A nanobody against a Haladaptatus VOC family protein

The surface this nanobody covers is built mostly from beta strands, with adjoining loops and a short stretch of helix. It belongs to a VOC family protein from an unclassified Haladaptatus, and it mixes aromatic and small hydrophobic side chains with several glutamates.

The target sequence, which may be one domain of the protein: MIERLAFVTVYVEDQDDALDFYTNTLGFVPREDTEVAPGVRWVTVTPWAQTEVAIALEKPHDEFHGPETAARMRAQIGNATPWAYVVHDCRGTIEQLAEGNVTIRQQPAERLFGLEAVIEDLYGNPLVLVEPDEDEAE

The starting binder: QVQLVESGGGLVQPGGSLRLSCAASRSLGLFPLVGWYRQAPGKERESVASHIRDGSIIYADSVKGRFTISRDNAKNTVYLQMNSLKPEDTAVYYCTTFDYVRSRLSWGQGTQVTVSS

Predicted starting complex, target first:
Amino acid sequence: MIERLAFVTVYVEDQDDALDFYTNTLGFVPREDTEVAPGVRWVTVTPWAQTEVAIALEKPHDEFHGPETAARMRAQIGNATPWAYVVHDCRGTIEQLAEGNVTIRQQPAERLFGLEAVIEDLYGNPLVLVEPDEDEAE
Amino acid sequence: QVQLVESGGGLVQPGGSLRLSCAASRSLGLFPLVGWYRQAPGKERESVASHIRDGSIIYADSVKGRFTISRDNAKNTVYLQMNSLKPEDTAVYYCTTFDYVRSRLSWGQGTQVTVSS
């Protein structure tokens, strides 16, 4: 049976630009940056409070991935399936990100579970930000 | 858990050749890639050649045309044939493989290659 996620992938055009954005703008923590083949880097980040699942910022390479696979990977840049991330203070986080010129796709809105917002990364990939309310059904 | 043992390093004059060998304690078919790194004094380690599981091979520009990576699955061994050696190739050479689940390189103790008159 499938036990757990090891990592997930975000396809990127430039790993240095993506690493800078994810760490310095979004507050992710850099974990690995290893050249695994000539000119091919394995670059990972994690949320600051979670290390169990890494996010690999993966650049498509024709020679490493094969031309057909690399083309499919490039087509997903800016069009990724969104992941949901927990934030402590959704409204405050959105204010800070907007000051940093991050595109806000959806302002904080009330949902059954708490607050939800949607931002874009540097390529237009969506990230869902969720602040769960602390109220339990009584 | 995997052991990699490099051999074949030594002292050689510019323009000479060496063949490095890397014996693996596990089947080479288990690894998504296997390759060679080098580290010169005072410099960071750099990847010079990699053999990908699907048969693809990638070389660093600085060695392309001079170095050839190959593997012998029956002997569980990876080779690096180094021709037209230059003083800039002087480094400790490491055989490596990568565990993408743990985001970890494995490498051996390395073998010294010195290119000097």

All structures and outcomes here are computed, and none has been checked by experiment. Numbering runs sequentially along each chain rather than following an antibody scheme.

In the starting model, the binder's CDR3 loop lies against target Phe7, Glu32, Thr34, Val36 and Trp42. CDR1 and CDR2 together cover target Val36, Ala37 and Pro38, along with Glu63 and Phe64 on the helix. The binder's framework residues Tyr37 and Ser47 form hydrogen bonds with target Glu35. Each step makes substitutions in the working design, meaning the best binder so far, and is compared with it.

Step 1. Y100R replaces a CDR3 tyrosine that rests against target Phe7 and Trp42. With this substitution, the binder is predicted to hold the target more tightly, and Arg100 enters the working design. Arginine touches the same aromatic residues, so the contacts alone do not explain the gain. Its long, positively charged side chain may suit aromatic rings set in an acidic surface.

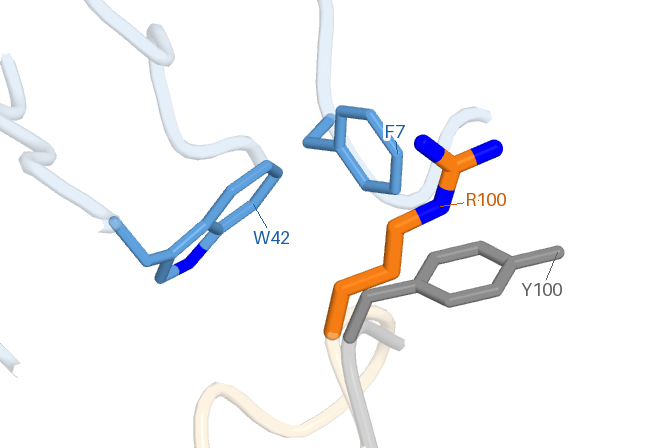
Y100R beside target Phe7 and Trp42, with the old side chain in gray, the new one in orange and target residues in blue. Throughout, dashed lines are the polar contacts of just the one model drawn; the text counts only contacts that most of the models share.

Step 2. I52V and Y59N alter CDR2, where Ile52 contacts target Phe64 and Tyr59 only grazes target Pro38. The variant is expected to bind about as well as the working design, which stays unchanged. Val52 still reaches Phe64 and Asn59 still skims Pro38, suggesting that neither contact needs the larger side chain.

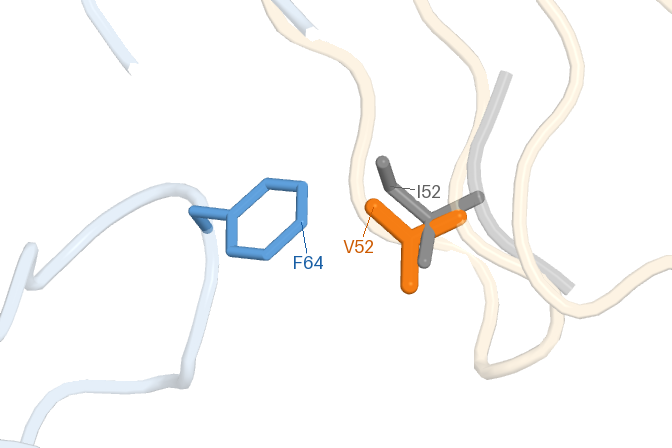
I52V beside target Phe64.

Step 3. L33R and S50I change CDR1 Leu33, which leans on target Phe64, and CDR2 Ser50, which sits against target Ala37. The prediction is a far worse binder, and both substitutions are dropped. The variant cannot be placed reliably on the target, so its contacts are unknown. A charge in a hydrophobic patch or a branched side chain crowding Ala37 could each be responsible.

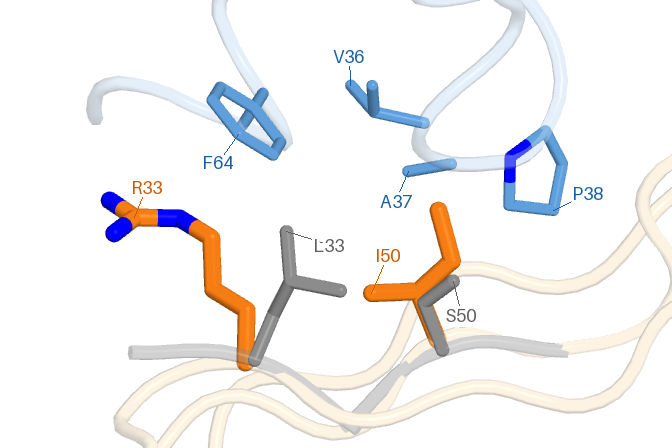
L33R and S50I laid onto the earlier design's pose, with target Val36, Ala37, Pro38 and Phe64.

Step 4. V101T replaces a CDR3 valine that lightly brushes target Ala6 and Phe7. Introduced into the binder, it leaves the computed affinity about the same and is not kept. Thr101 settles against Ala6, while binder Phe98 loses contact with target Thr34. Threonine resembles valine in shape, which may be enough at this peripheral position.

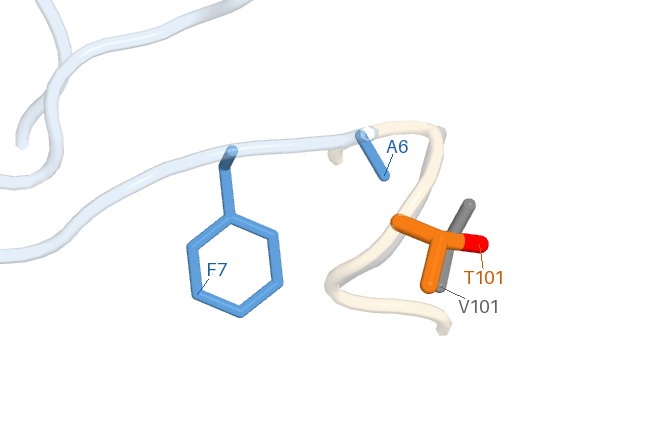
V101T beside target Ala6 and Phe7.

Step 5. D54G removes a CDR2 aspartate with no lasting target contact, and R100Y reverts the arginine lying on target Phe7 and Trp42. The pair is predicted to leave the binder about as able to bind as before, so the working design stands. Tyr100 meets the same rings, and binder Ser56 gains a hydrogen bond to the backbone of target Glu63. That bond might offset the loss of arginine, although D54G is not tested alone.

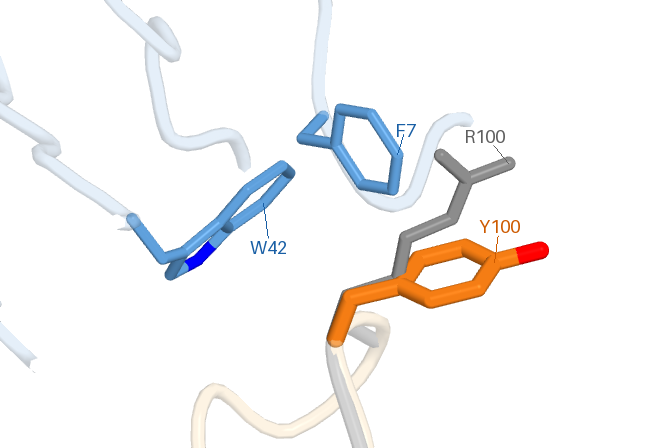
R100Y beside target Phe7 and Trp42.

Step 6. S50N, S103A and L105V come together. Binder Ser50 touches target Ala37; in CDR3, Ser103 contacts target Glu32 and hydrogen-bonds to target Trp42, while Leu105 lies on target Thr34. The result is a large loss of predicted affinity, and the variant is discarded. No dependable model of the complex emerges. Asparagine adds bulk, alanine lacks serine's hydroxyl and valine has less reach than leucine, but these effects cannot be separated.

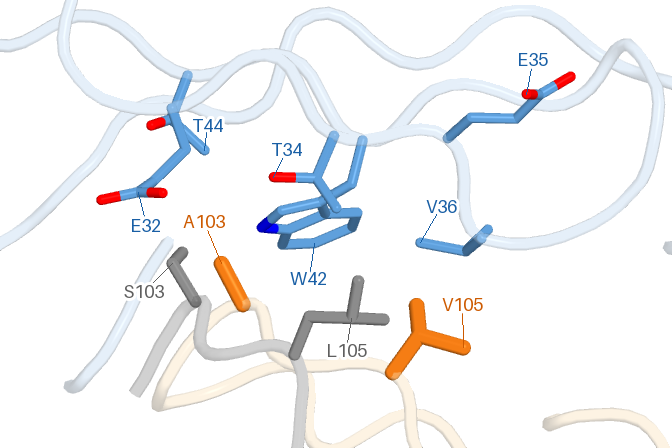
S103A and L105V among target residues including Glu32, Thr34 and Trp42.

Step 7. F98Y and R100L both change CDR3, where Phe98 covers target Thr34, Val36 and Trp42, and Arg100 meets target Phe7 and Trp42. This binder is predicted to hold the target far more loosely and is set aside. Its position on the target is uncertain. Burying a tyrosine hydroxyl among largely nonpolar groups may be costly, as may removing the positive charge.

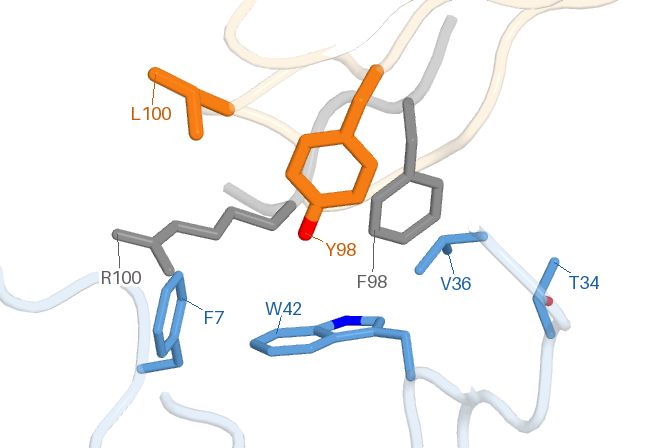
F98Y and R100L with target Phe7, Thr34, Val36 and Trp42.

Step 8. I58L and V101K replace CDR2 Ile58, nestled against target Pro38, Glu63 and Phe64, and CDR3 Val101, at the fringe of target Ala6 and Phe7. The variant is expected to bind less avidly than the working design, and neither substitution is retained. There is no trustworthy arrangement from which to read contacts. Leucine's different branching may fit poorly, or lysine may be awkward where the compact threonine is tolerated.

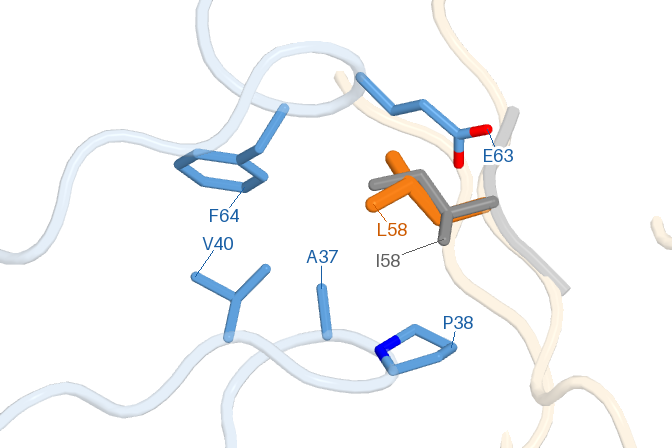
I58L among target residues including Pro38, Glu63 and Phe64.

Step 9. S50N, F98Y and V101T combine changes to the serine on target Ala37, the phenylalanine on target Thr34, Val36 and Trp42, and the valine near target Ala6 and Phe7. The computed verdict is a much worse binder, with no reliable placement, and the working design stays. Since V101T alone is neutral, suspicion falls on S50N and F98Y. Each also appears in an earlier large loss, though never by itself.

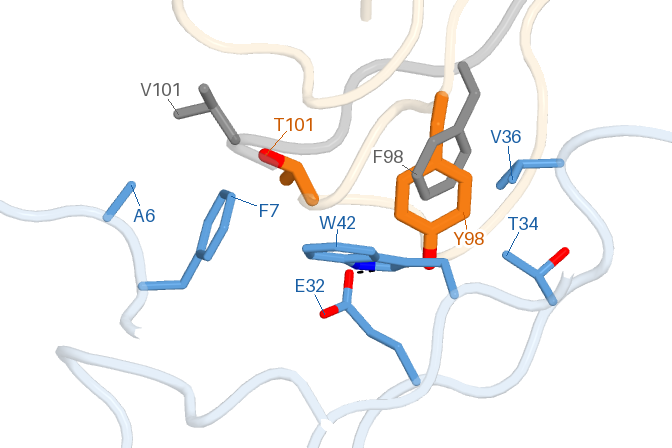
F98Y and V101T among target residues including Ala6, Phe7, Val36 and Trp42.

Step 10. R100K exchanges the arginine on target Phe7 and Trp42 for lysine. Modelled affinity is essentially conserved, and Arg100 remains. Lys100 contacts both rings, which supports the idea that a long, positive side chain matters more here than arginine's particular shape.

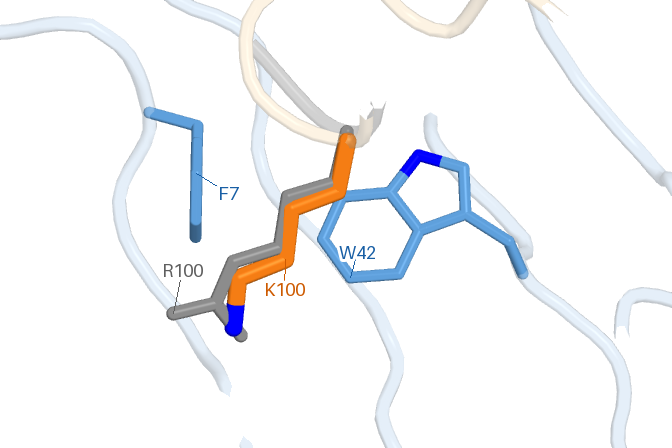
R100K beside target Phe7 and Trp42.

Step 11. P32E, I52V and F98W involve every CDR. Binder Pro32 has no persistent target contact, Ile52 touches target Phe64, and Phe98 lies over target Thr34, Val36 and Trp42. The variant is predicted to be better able to bind, and all three substitutions are carried forward. Binder Glu32 finds no steady partner, Val52 keeps Phe64, and Trp98 contacts Val36 and Trp42 but not Thr34. Binder Ser56 also gains a hydrogen bond to the target Glu63 backbone. Tryptophan's broader ring may cover the hydrophobic patch better, but no single substitution can be credited.

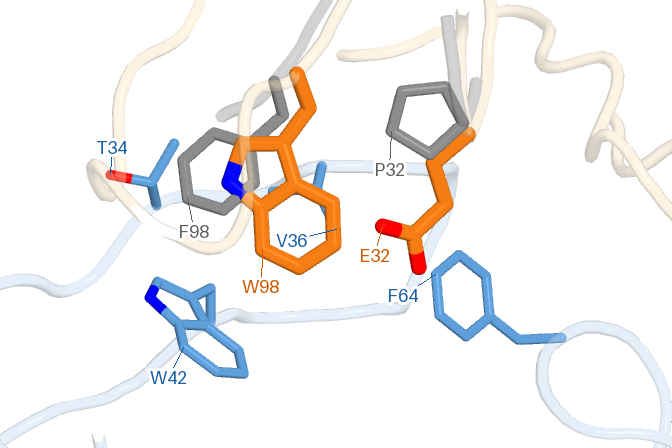
F98W and P32E with target Thr34, Val36, Trp42 and Phe64.

Step 12. S103G and L105F replace the serine that touches target Glu32 and hydrogen-bonds to target Trp42, and the leucine on target Thr34. Predicted affinity falls, and the pair is dropped. Gly103 loses the hydrogen bond and scarcely reaches target Glu32, while Phe105 contacts target Val36 as well as Thr34. Either the lost serine contacts or the bulkier ring could be the cause; touching more residues need not mean fitting better.

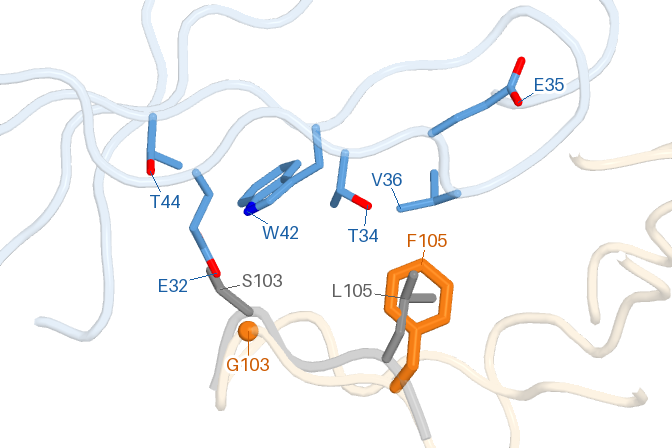
L105F and S103G among target residues including Glu32, Thr34, Val36 and Trp42.

Step 13. R100V and S103V put valines in place of the arginine on target Phe7 and Trp42 and the serine on target Glu32 and Trp42. Binding is modelled as looser, and neither is kept. Both valines retain those neighbors, but the hydrogen bond to Trp42 disappears, as does the one from binder Ser56 to target Glu63. Nonpolar contact may not make up for the lost charge and polar interactions.

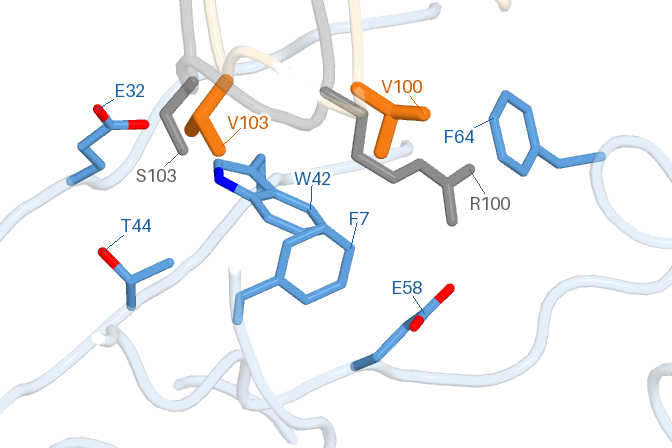
R100V and S103V among target residues including Phe7, Glu32, Trp42 and Glu58.

Step 14. S50G and V52F shrink the CDR2 residue on target Ala37 and enlarge the one on target Phe64. The variant is expected to bind less well than the working design and is not adopted. Gly50 only skims target Ala37 and Pro38, while Phe52 reaches Ala37 and Phe64. Binder Ala60 gains contact with Pro38, but binder Leu33 and Ile58 both lose Phe64, and the backbone of binder Ser47 loses its hydrogen bond to target Glu35. The new ring may displace its neighbors, though the glycine could contribute too.

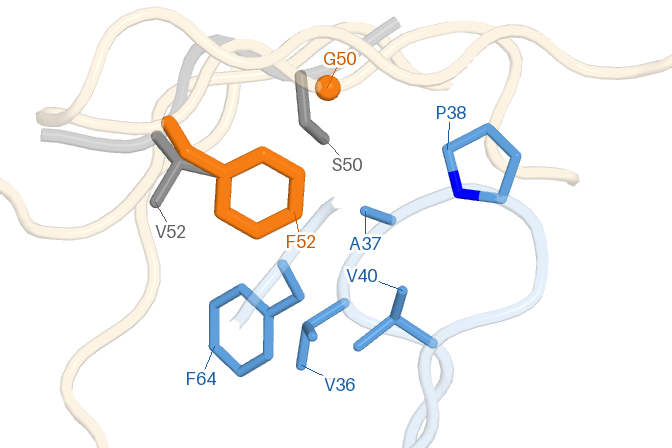
V52F and S50G among target residues including Ala37, Pro38 and Phe64.

Step 15. I57E and S103G change a CDR2 isoleucine with no stable target contact and the CDR3 serine that meets target Glu32 and Trp42. The prediction is a better binder, and both join the working design. Glu57 has no steady partner, and Gly103 only brushes the serine's former neighbors. Elsewhere, binder Glu32 now contacts target Phe64, and binder Leu33 gains target Ala37, so a subtle reseating may explain the gain. The serine's hydrogen bond appears dispensable here, which makes L105F the likelier problem in step 12, unless I57E is compensating.

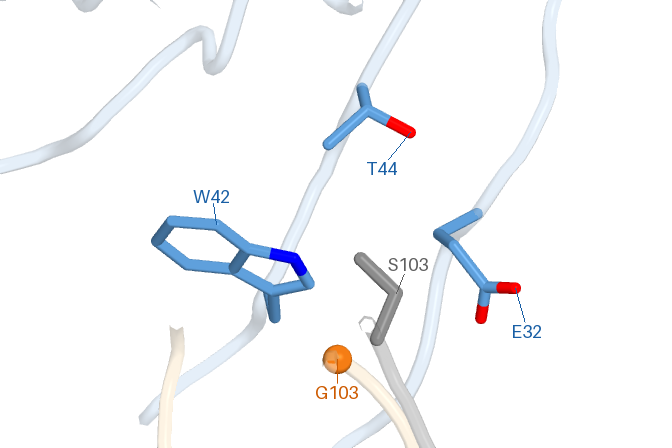
S103G with target Glu32, Trp42 and Thr44.

Step 16. L33M replaces the CDR1 leucine that now spans target Val36, Ala37 and Phe64. Computed affinity is severely compromised, and leucine stays. Met33 keeps only Val36, and binder Glu32 also loses Phe64, although binder Trp98 picks it up. Because this substitution comes alone, it suggests that hydrophobicity is not sufficient here and that leucine's branched shape matters.

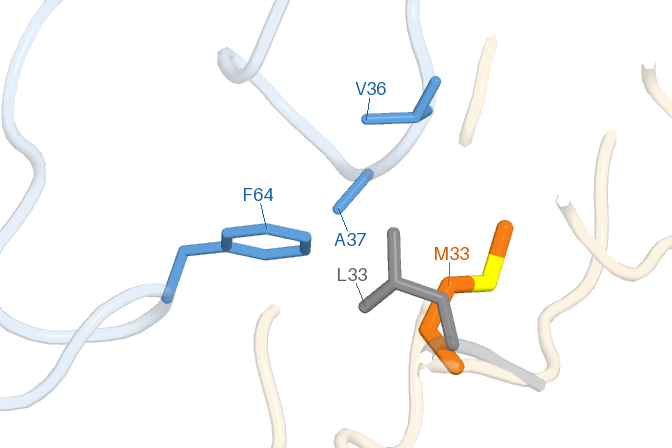
L33M with target Val36, Ala37 and Phe64.

Step 17. G29S and L30R alter CDR1 residues that make no sustained contact with the target. They are predicted to leave the binder roughly as able to bind, and are not carried forward. Neither new side chain engages the target, which probably explains the tolerance. Binder Glu32 loses target Phe64 without evident cost.

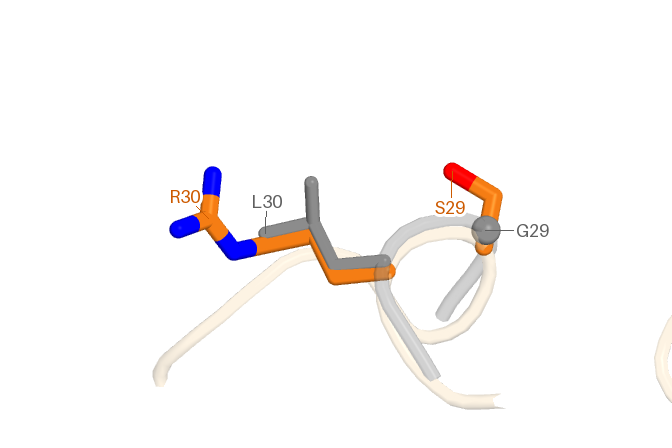
G29S and L30R, with no target residue near enough to be drawn.

The best design overall is the one from step 15, carrying P32E, I52V, I57E, F98W, Y100R and S103G. It is predicted to bind far better than the starting design, with moderate confidence in the modelled interface. In that model, binder Arg100 also forms a salt bridge with target Glu58.

Its sequence: QVQLVESGGGLVQPGGSLRLSCAASRSLGLFELVGWYRQAPGKERESVASHVRDGSEIYADSVKGRFTISRDNAKNTVYLQMNSLKPEDTAVYYCTTWDRVRGRLSWGQGTQVTVSS

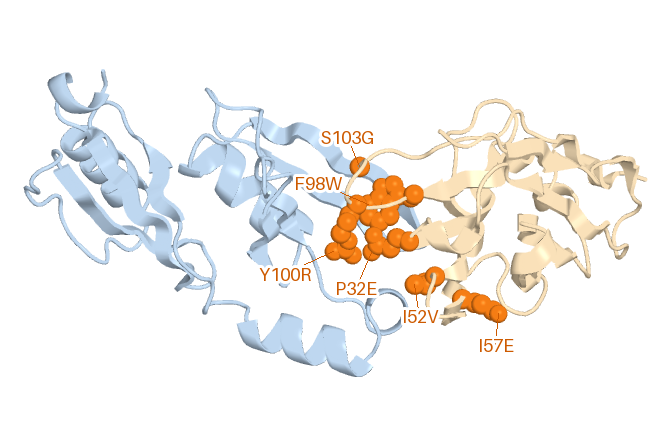
The whole final complex, with the target in pale blue, the binder in pale orange and side chains that differ from the start as orange spheres.

The predictions favor a binder that fits closely over target Val36, Ala37, Trp42 and Phe64. The clearest preference is for leucine at binder position 33, where even methionine is costly. Around it, the favored binder has a small serine at 50, valine or isoleucine at 52, isoleucine at 58, tryptophan at 98 and leucine at 105, although these preferences rest on combined substitutions. Framework Tyr37 and Ser47 meet target Glu35 in both the starting and final models, but are never varied.

At binder position 100, the predictions favor arginine or lysine, long positive side chains that can lie on target Phe7 and Trp42 near target Glu58. Binder position 103 can be as small as glycine, and positions 29, 30 and 59 tolerate the changes tried. The changes to avoid, as far as grouped substitutions can show, are a charge at 33, extra bulk at 50, aromatic rings at 52 or 105, tyrosine at 98 and aliphatic side chains at 100.